Interviewer: What surface of the target does the binder cover?

Designer: Mostly exposed strands of the bacterial UPF0235 protein GH141_03730, along with neighbouring helix and loop residues. The binder is a nanobody. All structures and outcomes here are computed, with no experimental confirmation.

Interviewer: The target sequence is: MRLIQVRVVTRASRRRVEELGRDCFKVRVHSAPERGLANAEVKELLARYFGIPRSSVSLIKGERSRNKAFALDIPQDSRKITAHKKED

The starting nanobody is: EVQLVESGGGLVQPGGSLRLSCTTSTSILSFALMGWYRQAPGKQRELVASITDGGDTNYADSMKGRFTISRDNARNTVFLEMNNLTTEDTAVYYCNALEMLEAGEGKQYWGQGTQVTVSS

The predicted pose of the binder on its target:
């Protein structure tokens, strides 16, 4: 499970996922902020950006905020390794 | 000392239904995300369904329409209702919970698993 922070820009003229830093992204969407439309579009763009199914992307914090946290069902970034000892 | 305890597995005929339960030893509200994974013999563990603390659900495409995840916060329990089961659904089903930690890190907890066997 990989956790990322996302700044959302709604009503944008172009859709874009931009990496701002480690596990920190800015996502531009066409959707208005109402009725979860922006959240659904952000989820779709993140799934496409990371090459994972949409079901593997979960909005876990900031449902009504432009600053959101998502959980991605993929391995954590190995650069922050706690010892990667296999059991063998 | 977080513990996740699965129950409700067993033997069922094709076309049948089962309801799995996962009870947490601590408040379910402390977990940002809970879900069900499964692992068939010789295969990798795969996501089945997940639910956020706000009630948003996700389903793997192959389970969509047949499986329903839900939660009962008062009972610290997450459910998986499985309908129209086939032999391809035979696996050990695991409960998973994600706890958000400081500094944007998360900790995952796993149950021991419950066996689901679909056989005529």
């Amino acid at each position: 499970m990989r956790l990322i922070q996302v700044r959302v820009v709604t009503r944008a003229s172009r859709r874009r996922v931009e990496e701002l830093g480690r596990d920190c992204f800015k996502v531009r969407v066409h959707s208005a902020p109402e009725r979860g439309l922006a959240n659904a579009e952000v989820k779709e763009l993140l799934a496409r950006y990371f090459g994972i199914p949409r079901s593997s992307v979960s909005l876990i914090k900031g449902e009504r905020s432009r600053n959101k946290a998502f959980a991605l069902d993929i391995p954590q970034d190995s650069r922050k390794i706690t010892a990667h000892k296999k059991e063998d | 000392e977080v513990q996740l305890v699965e129950s409700g597995g067993g033997l069922v005929q094709p076309g049948g239904s089962l309801r799995l339960s996962c009870t947490t030893s601590t408040s379910i509200l402390s977990f940002a995300l809970m879900g069900w994974y499964r692992q068939a013999p010789g295969k990798q563990r795969e996501l089945v369904a997940s639910i956020t603390d706000g009630g948003d659900t996700n389903y793997a495409d192959s389970m969509k329409g047949r499986f329903t995840i839900s939660r009962d916060n008062a009972r610290n329990t997450v459910f998986l209702e499985m309908n129209n089961l086939t032999t391809e659904d035979t696996a050990v089903y695991y409960c998973n919970a994600l706890e958000m930690l400081e500094a944007g890190e998360g900790k995952q907890y796993w149950g021991q698993g419950t066996q689901v066997t679909v056989s005529s």

Numbering runs sequentially along each chain, not by an antibody scheme. What touches what?

Designer: The binder's Ala32 and Met100 rest on target Ile60, with Met100 also reaching Leu3. Its Leu98 and Gln108 meet target Met1, and Leu33 meets Ser58. Binder Tyr37 hydrogen-bonds to target Asp73, and binder Asn58 to Lys43, Ser58 and the Val57 backbone.

Interviewer: What does Met100→Tyr + Gly104→Ala + Glu105→Ser + Lys107→Arg do in CDR3?

Designer: It is predicted to improve binding and becomes the parent sequence. Tyr100 keeps methionine's contacts, adds target Lys61 and Ala69, and hydrogen-bonds to Gln5, as does the binder's Ala103 backbone. Ala104 settles against target Leu3, which glycine only grazed; positions 105 and 107 make little or no contact. The broad ring plausibly helps, though no substitution is tested alone.

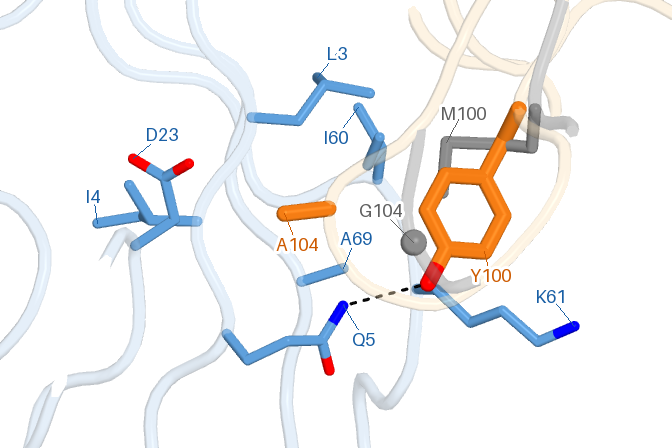
Met100→Tyr + Gly104→Ala near target Leu3, Gln5 and Ile60, with old side chains gray, new ones orange and target residues blue. These views use one predicted model apiece and draw its polar contacts as dashes; some don't hold up in repeat predictions, and the text doesn't count them.

Interviewer: And Ala32→Pro + Leu98→Ile + Tyr100→Asp?

Designer: Predicted binding is far weaker, with no reliable placement of the binder, so new contacts are unknown. Aspartate may be ill suited to the greasy target Leu3 and Ile60 that tyrosine covers, and proline could distort CDR1.

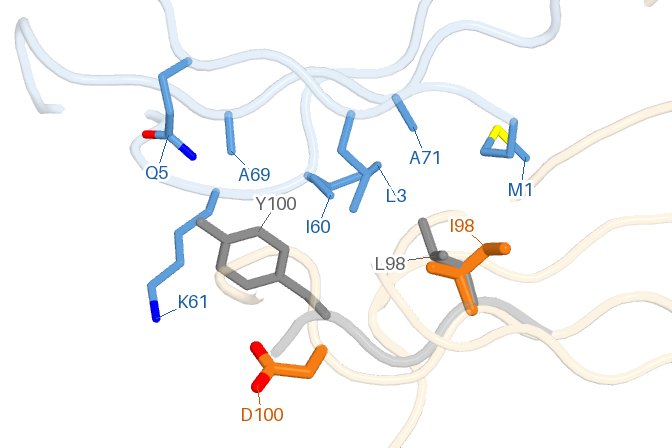
Tyr100→Asp + Leu98→Ile on the earlier pose, near target Leu3 and Ile60.

Interviewer: How about Tyr100→Arg + Ala104→Gly + Gln108→Glu?

Designer: This is a much poorer predicted binder, and its position is uncertain. Arginine would bring positive charge near target Lys61, glycine removes the methyl against Leu3, and glutamate puts a charge by Met1. Any of these could matter.

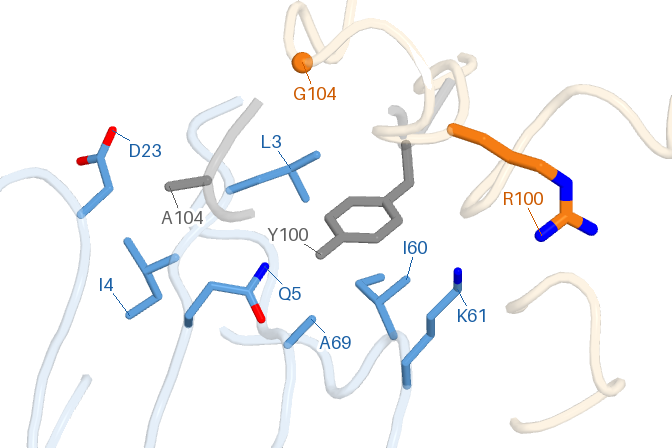
Tyr100→Arg + Ala104→Gly near target Leu3, Ile60 and Lys61.

Interviewer: What about Leu33→Tyr + Thr52→Val + Leu98→Trp?

Designer: That is predicted to impair binding severely, leaving no trustworthy complex. In the parent sequence, Leu33 lies against target Ser58, Thr52 brushes Leu59, and Leu98 skims the patch around Leu3. Large rings may not fit there.

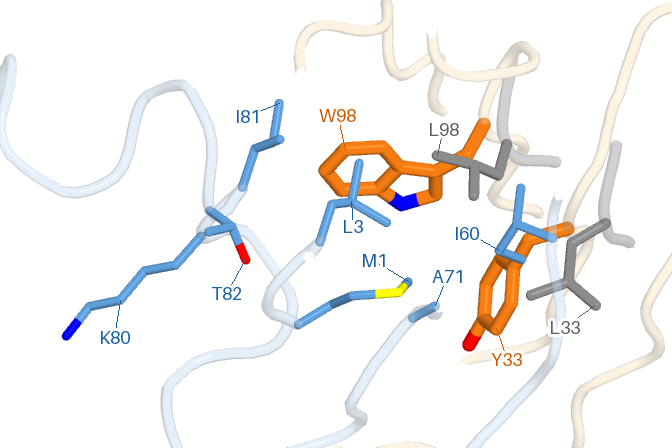
Leu33→Tyr + Leu98→Trp near target Met1, Leu3 and Ile60.

Interviewer: And Leu29→Ile + Tyr100→Leu + Gln108→Glu?

Designer: Predicted binding is much weaker, without a dependable pose. Binder Leu29 has no stable contact to lose. Leucine at 100 is hydrophobic but lacks tyrosine's reach and hydroxyl, though the glutamate near target Met1 could also be responsible.

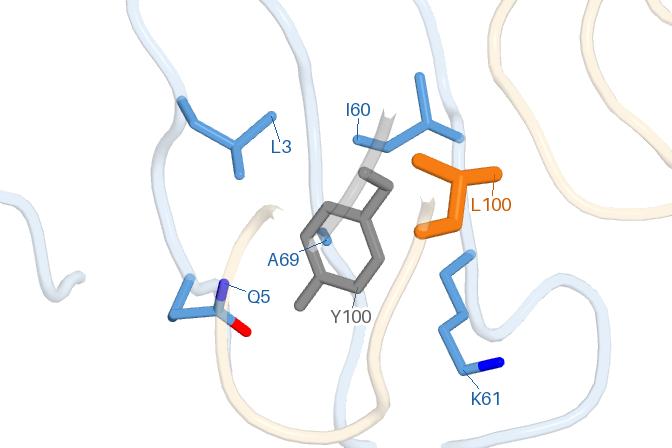
Tyr100→Leu near target Leu3, Gln5 and Ile60.

Interviewer: What happens with Glu99→Arg + Ala103→Gly + Gln108→Leu?

Designer: This variant is a better predicted binder and takes over as the parent sequence. Leu108 meets target Met1 as glutamine did, perhaps offering a better hydrophobic match. Position 99 stays off the target, and Gly103 loses the backbone hydrogen bond to target Gln5, so that bond appears dispensable.

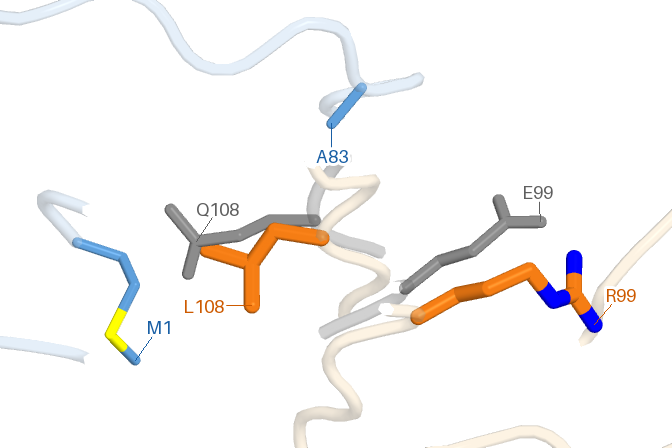
Gln108→Leu + Glu99→Arg with target Met1 and Ala83.

Interviewer: And Asn58→Lys + Gly103→Lys + Gly106→Asp?

Designer: Predicted binding is far weaker, and the binder's location is unresolved. Its Asn58 hydrogen-bonds to target Lys43 and Ser58; lysine cannot accept such bonds and may repel Lys43. Replacing glycines that only graze the target could also strain CDR3.

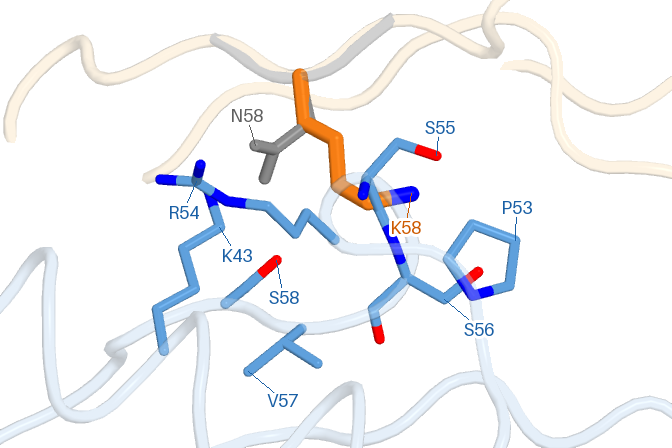
Asn58→Lys on the earlier pose, near target Lys43, Ser55 and Ser58.

Interviewer: What about Ile28→Ser + Thr57→Lys + Glu102→Gly?

Designer: It is predicted to improve binding, and the parent sequence now includes all three. None of these positions touches the target consistently, before or after. The binder sits differently, but the contacts do not explain the gain.

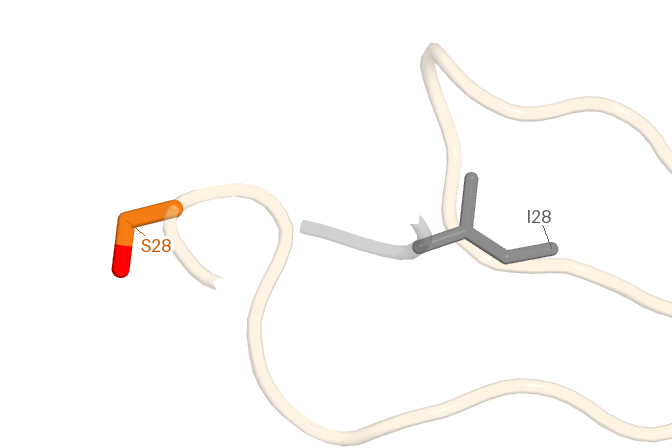
Ile28→Ser, with the old binder laid onto the new pose and no target residue close enough to draw.

Interviewer: How does Leu33→Lys + Leu98→Asn + Gly103→Thr fare?

Designer: It is a far poorer predicted binder, with no credible arrangement of the complex. The leucines sit against target Ser58 and Leu3 respectively, and polar replacements probably cover that surface less well. Threonine may also restrict the loop near target Gln5.

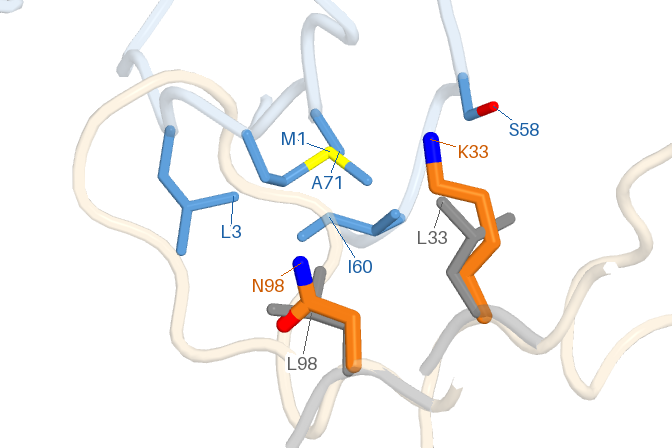
Leu33→Lys + Leu98→Asn on the earlier pose, near target Leu3, Ser58 and Ile60.

Interviewer: And Ala32→Phe + Leu33→Tyr + Tyr100→Val + Gly103→Val?

Designer: The set is predicted to impair binding greatly, and the pose is in doubt. New rings may crowd CDR1 against target Ile60 and Ser58, while valine at 100 seems too short to span Leu3 to Lys61.

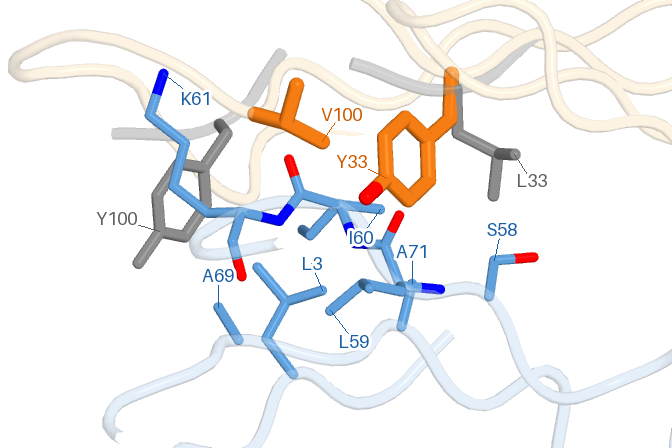
Leu33→Tyr + Tyr100→Val on the earlier pose, near target Leu3, Ser58 and Ile60.

Interviewer: What of Leu33→Tyr + Thr52→Met + Tyr100→Leu + Leu108→Met?

Designer: Predicted binding is much weaker. The binder moves: Tyr33 adds target Met1, Met52 leans on Ser58, and Met108 stays on Met1. But Leu100 retains only target Ile60, binder Ala32 leaves Ile60, and Leu98 and Ala104 leave Leu3. The gains apparently cannot offset uncovering the hydrophobic centre.

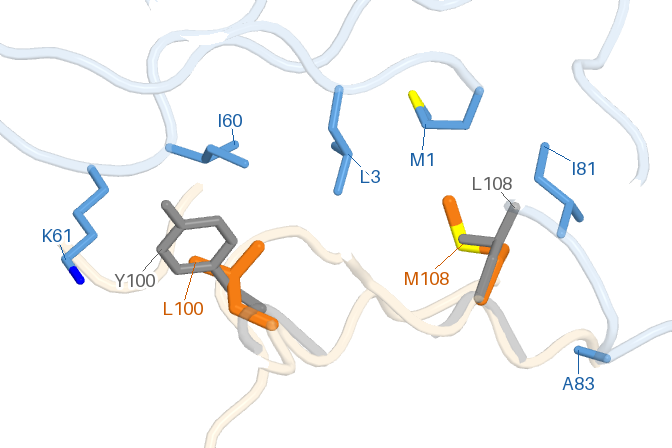
Tyr100→Leu + Leu108→Met near target Met1, Leu3 and Ile60, with the old binder laid onto the new pose.

Interviewer: And Ser50→Asn + Leu98→Phe + Leu108→Ala?

Designer: This is a much poorer predicted binder, despite new contacts. In an altered orientation, Asn50 hydrogen-bonds to target Ser58, Gly103's backbone bonds to Gln5, and Phe98 spreads over Met1, Leu3 and Ile60. However, Ala108 lets go of target Met1, and Ala104 loses Leu3 and Asp23. The larger ring may displace the loop.

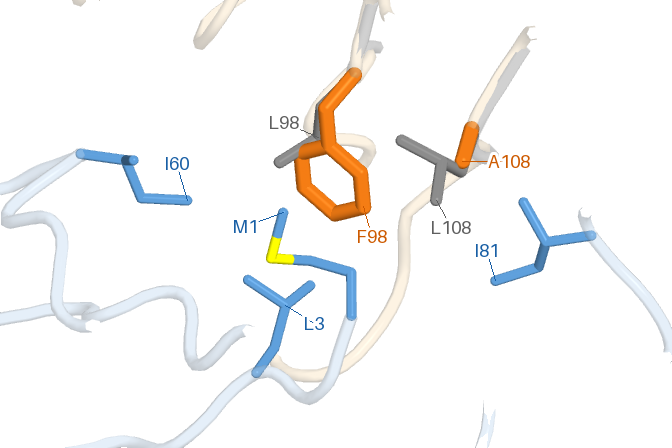
Leu98→Phe + Leu108→Ala near target Met1, Leu3 and Ile60, with the old binder laid onto the new pose.

Interviewer: What does Ala32→Asn + Asn58→Trp + Gly103→Asn do?

Designer: It is predicted to impair binding sharply. Trp58 lies against target Lys43 and Ser55 but loses asparagine's hydrogen bonds, which may be costly. Asn32 trades its packing against target Ile60 for a bond to that residue's backbone, and Asn103 makes only glancing contact. The repositioned binder gains some contacts elsewhere, while its Ala104 leaves target Asp23.

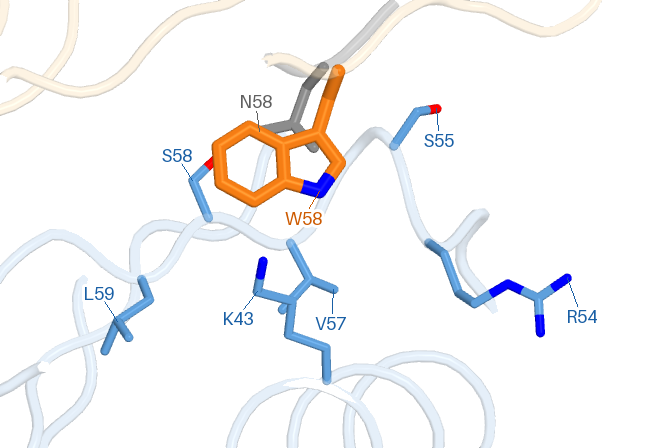
Asn58→Trp near target Lys43, Ser55 and Ser58.

Interviewer: And Ser50→Val + Tyr100→Val + Ala104→Gln + Ser105→Ile?

Designer: Predicted binding is far weaker. The binder resettles, with Val100 holding only target Leu3. Gln104 meets target Gln5 and bonds to the Asp23 backbone but abandons Leu3, as does binder Leu98. Positions 50 and 105 remain marginal. Added hydrogen bonds seem not to repay the lost hydrophobic cover.

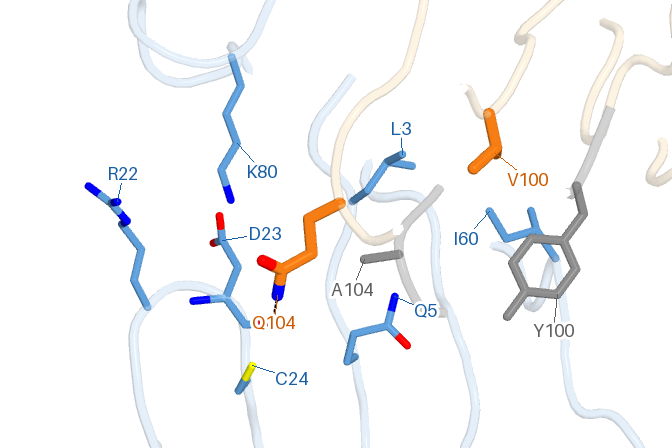
Ala104→Gln + Tyr100→Val near target Leu3, Gln5, Asp23 and Ile60.

Interviewer: How about Ser50→Ala + Asn58→Leu + Ala104→Tyr + Ser105→Arg?

Designer: The variant is a far poorer predicted binder and cannot be placed reliably. Leucine's side chain cannot hydrogen-bond to target Lys43 or Ser58, and tyrosine may overfill alanine's spot by Leu3 and Asp23.

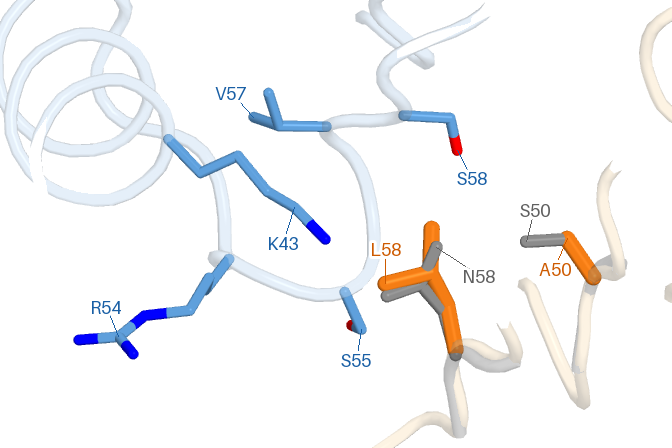
Asn58→Leu + Ser50→Ala on the earlier pose, near target Lys43, Ser55 and Ser58.

Interviewer: And Leu33→Ile + Tyr100→Arg + Ser105→His?

Designer: Predicted binding is much weaker, with no convincing pose. Arginine again replaces the ring beside target Ile60 and Lys61, a plausible cause, although isoleucine's different branching against Ser58 could contribute.

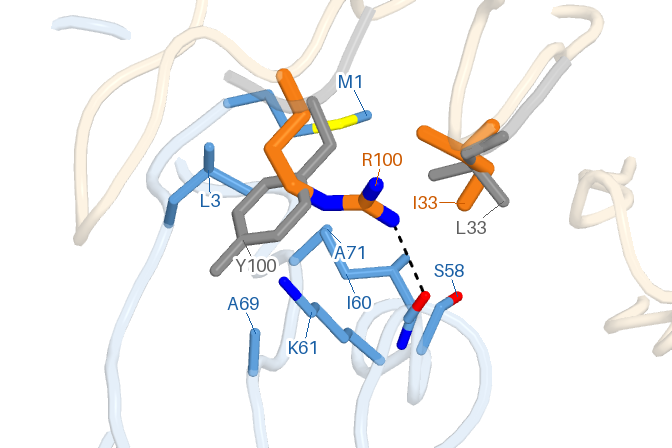
Tyr100→Arg + Leu33→Ile near target Leu3, Ser58, Ile60 and Lys61.

Interviewer: Which design comes out best overall?

Designer: The parent sequence that last took on Ile28→Ser + Thr57→Lys + Glu102→Gly. It is a far better predicted binder than the start, and its interface is modelled with confidence. It reads: EVQLVESGGGLVQPGGSLRLSCTTSTSSLSFALMGWYRQAPGKQRELVASITDGGDKNYADSMKGRFTISRDNARNTVFLEMNNLTTEDTAVYYCNALRYLGGASGRLYWGQGTQVTVSS

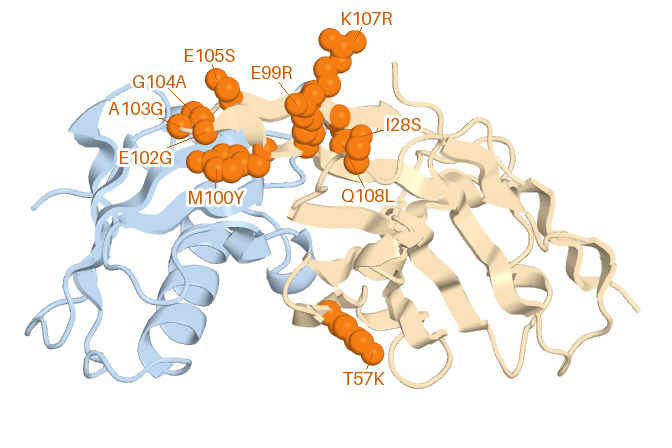
The final complex, with the target pale blue, the binder pale orange and side chains that differ from the start as orange spheres.

Interviewer: What does this target want from a binder?

Designer: The predictions favor hydrophobic cover of its strands. That means a broad ring at binder position 100, where tyrosine spans target Leu3, Ile60, Lys61 and Ala69; its earlier bond to Gln5 does not persist. Around it they favor small Ala32 on target Ile60, small Ala104 on Leu3 and Asp23, and leucines at 33, 98 and 108 against Ser58, Leu3 and Met1 respectively.

Polar partners suit the edges: binder Asn58 bonds to target Lys43 and Ser58, and Tyr37 to Asp73, while binder Leu47 rests on Ser55. Tyr37 and Leu47 are never varied. Each improvement also removes a CDR3 glutamate, though the contacts do not show why that might help.

The predictions disfavor variants with charged or shorter side chains at 100, extra bulk at 32, 33, 98 or 104, or a replacement for Asn58. Because substitutions always come in groups, these preferences remain inferences.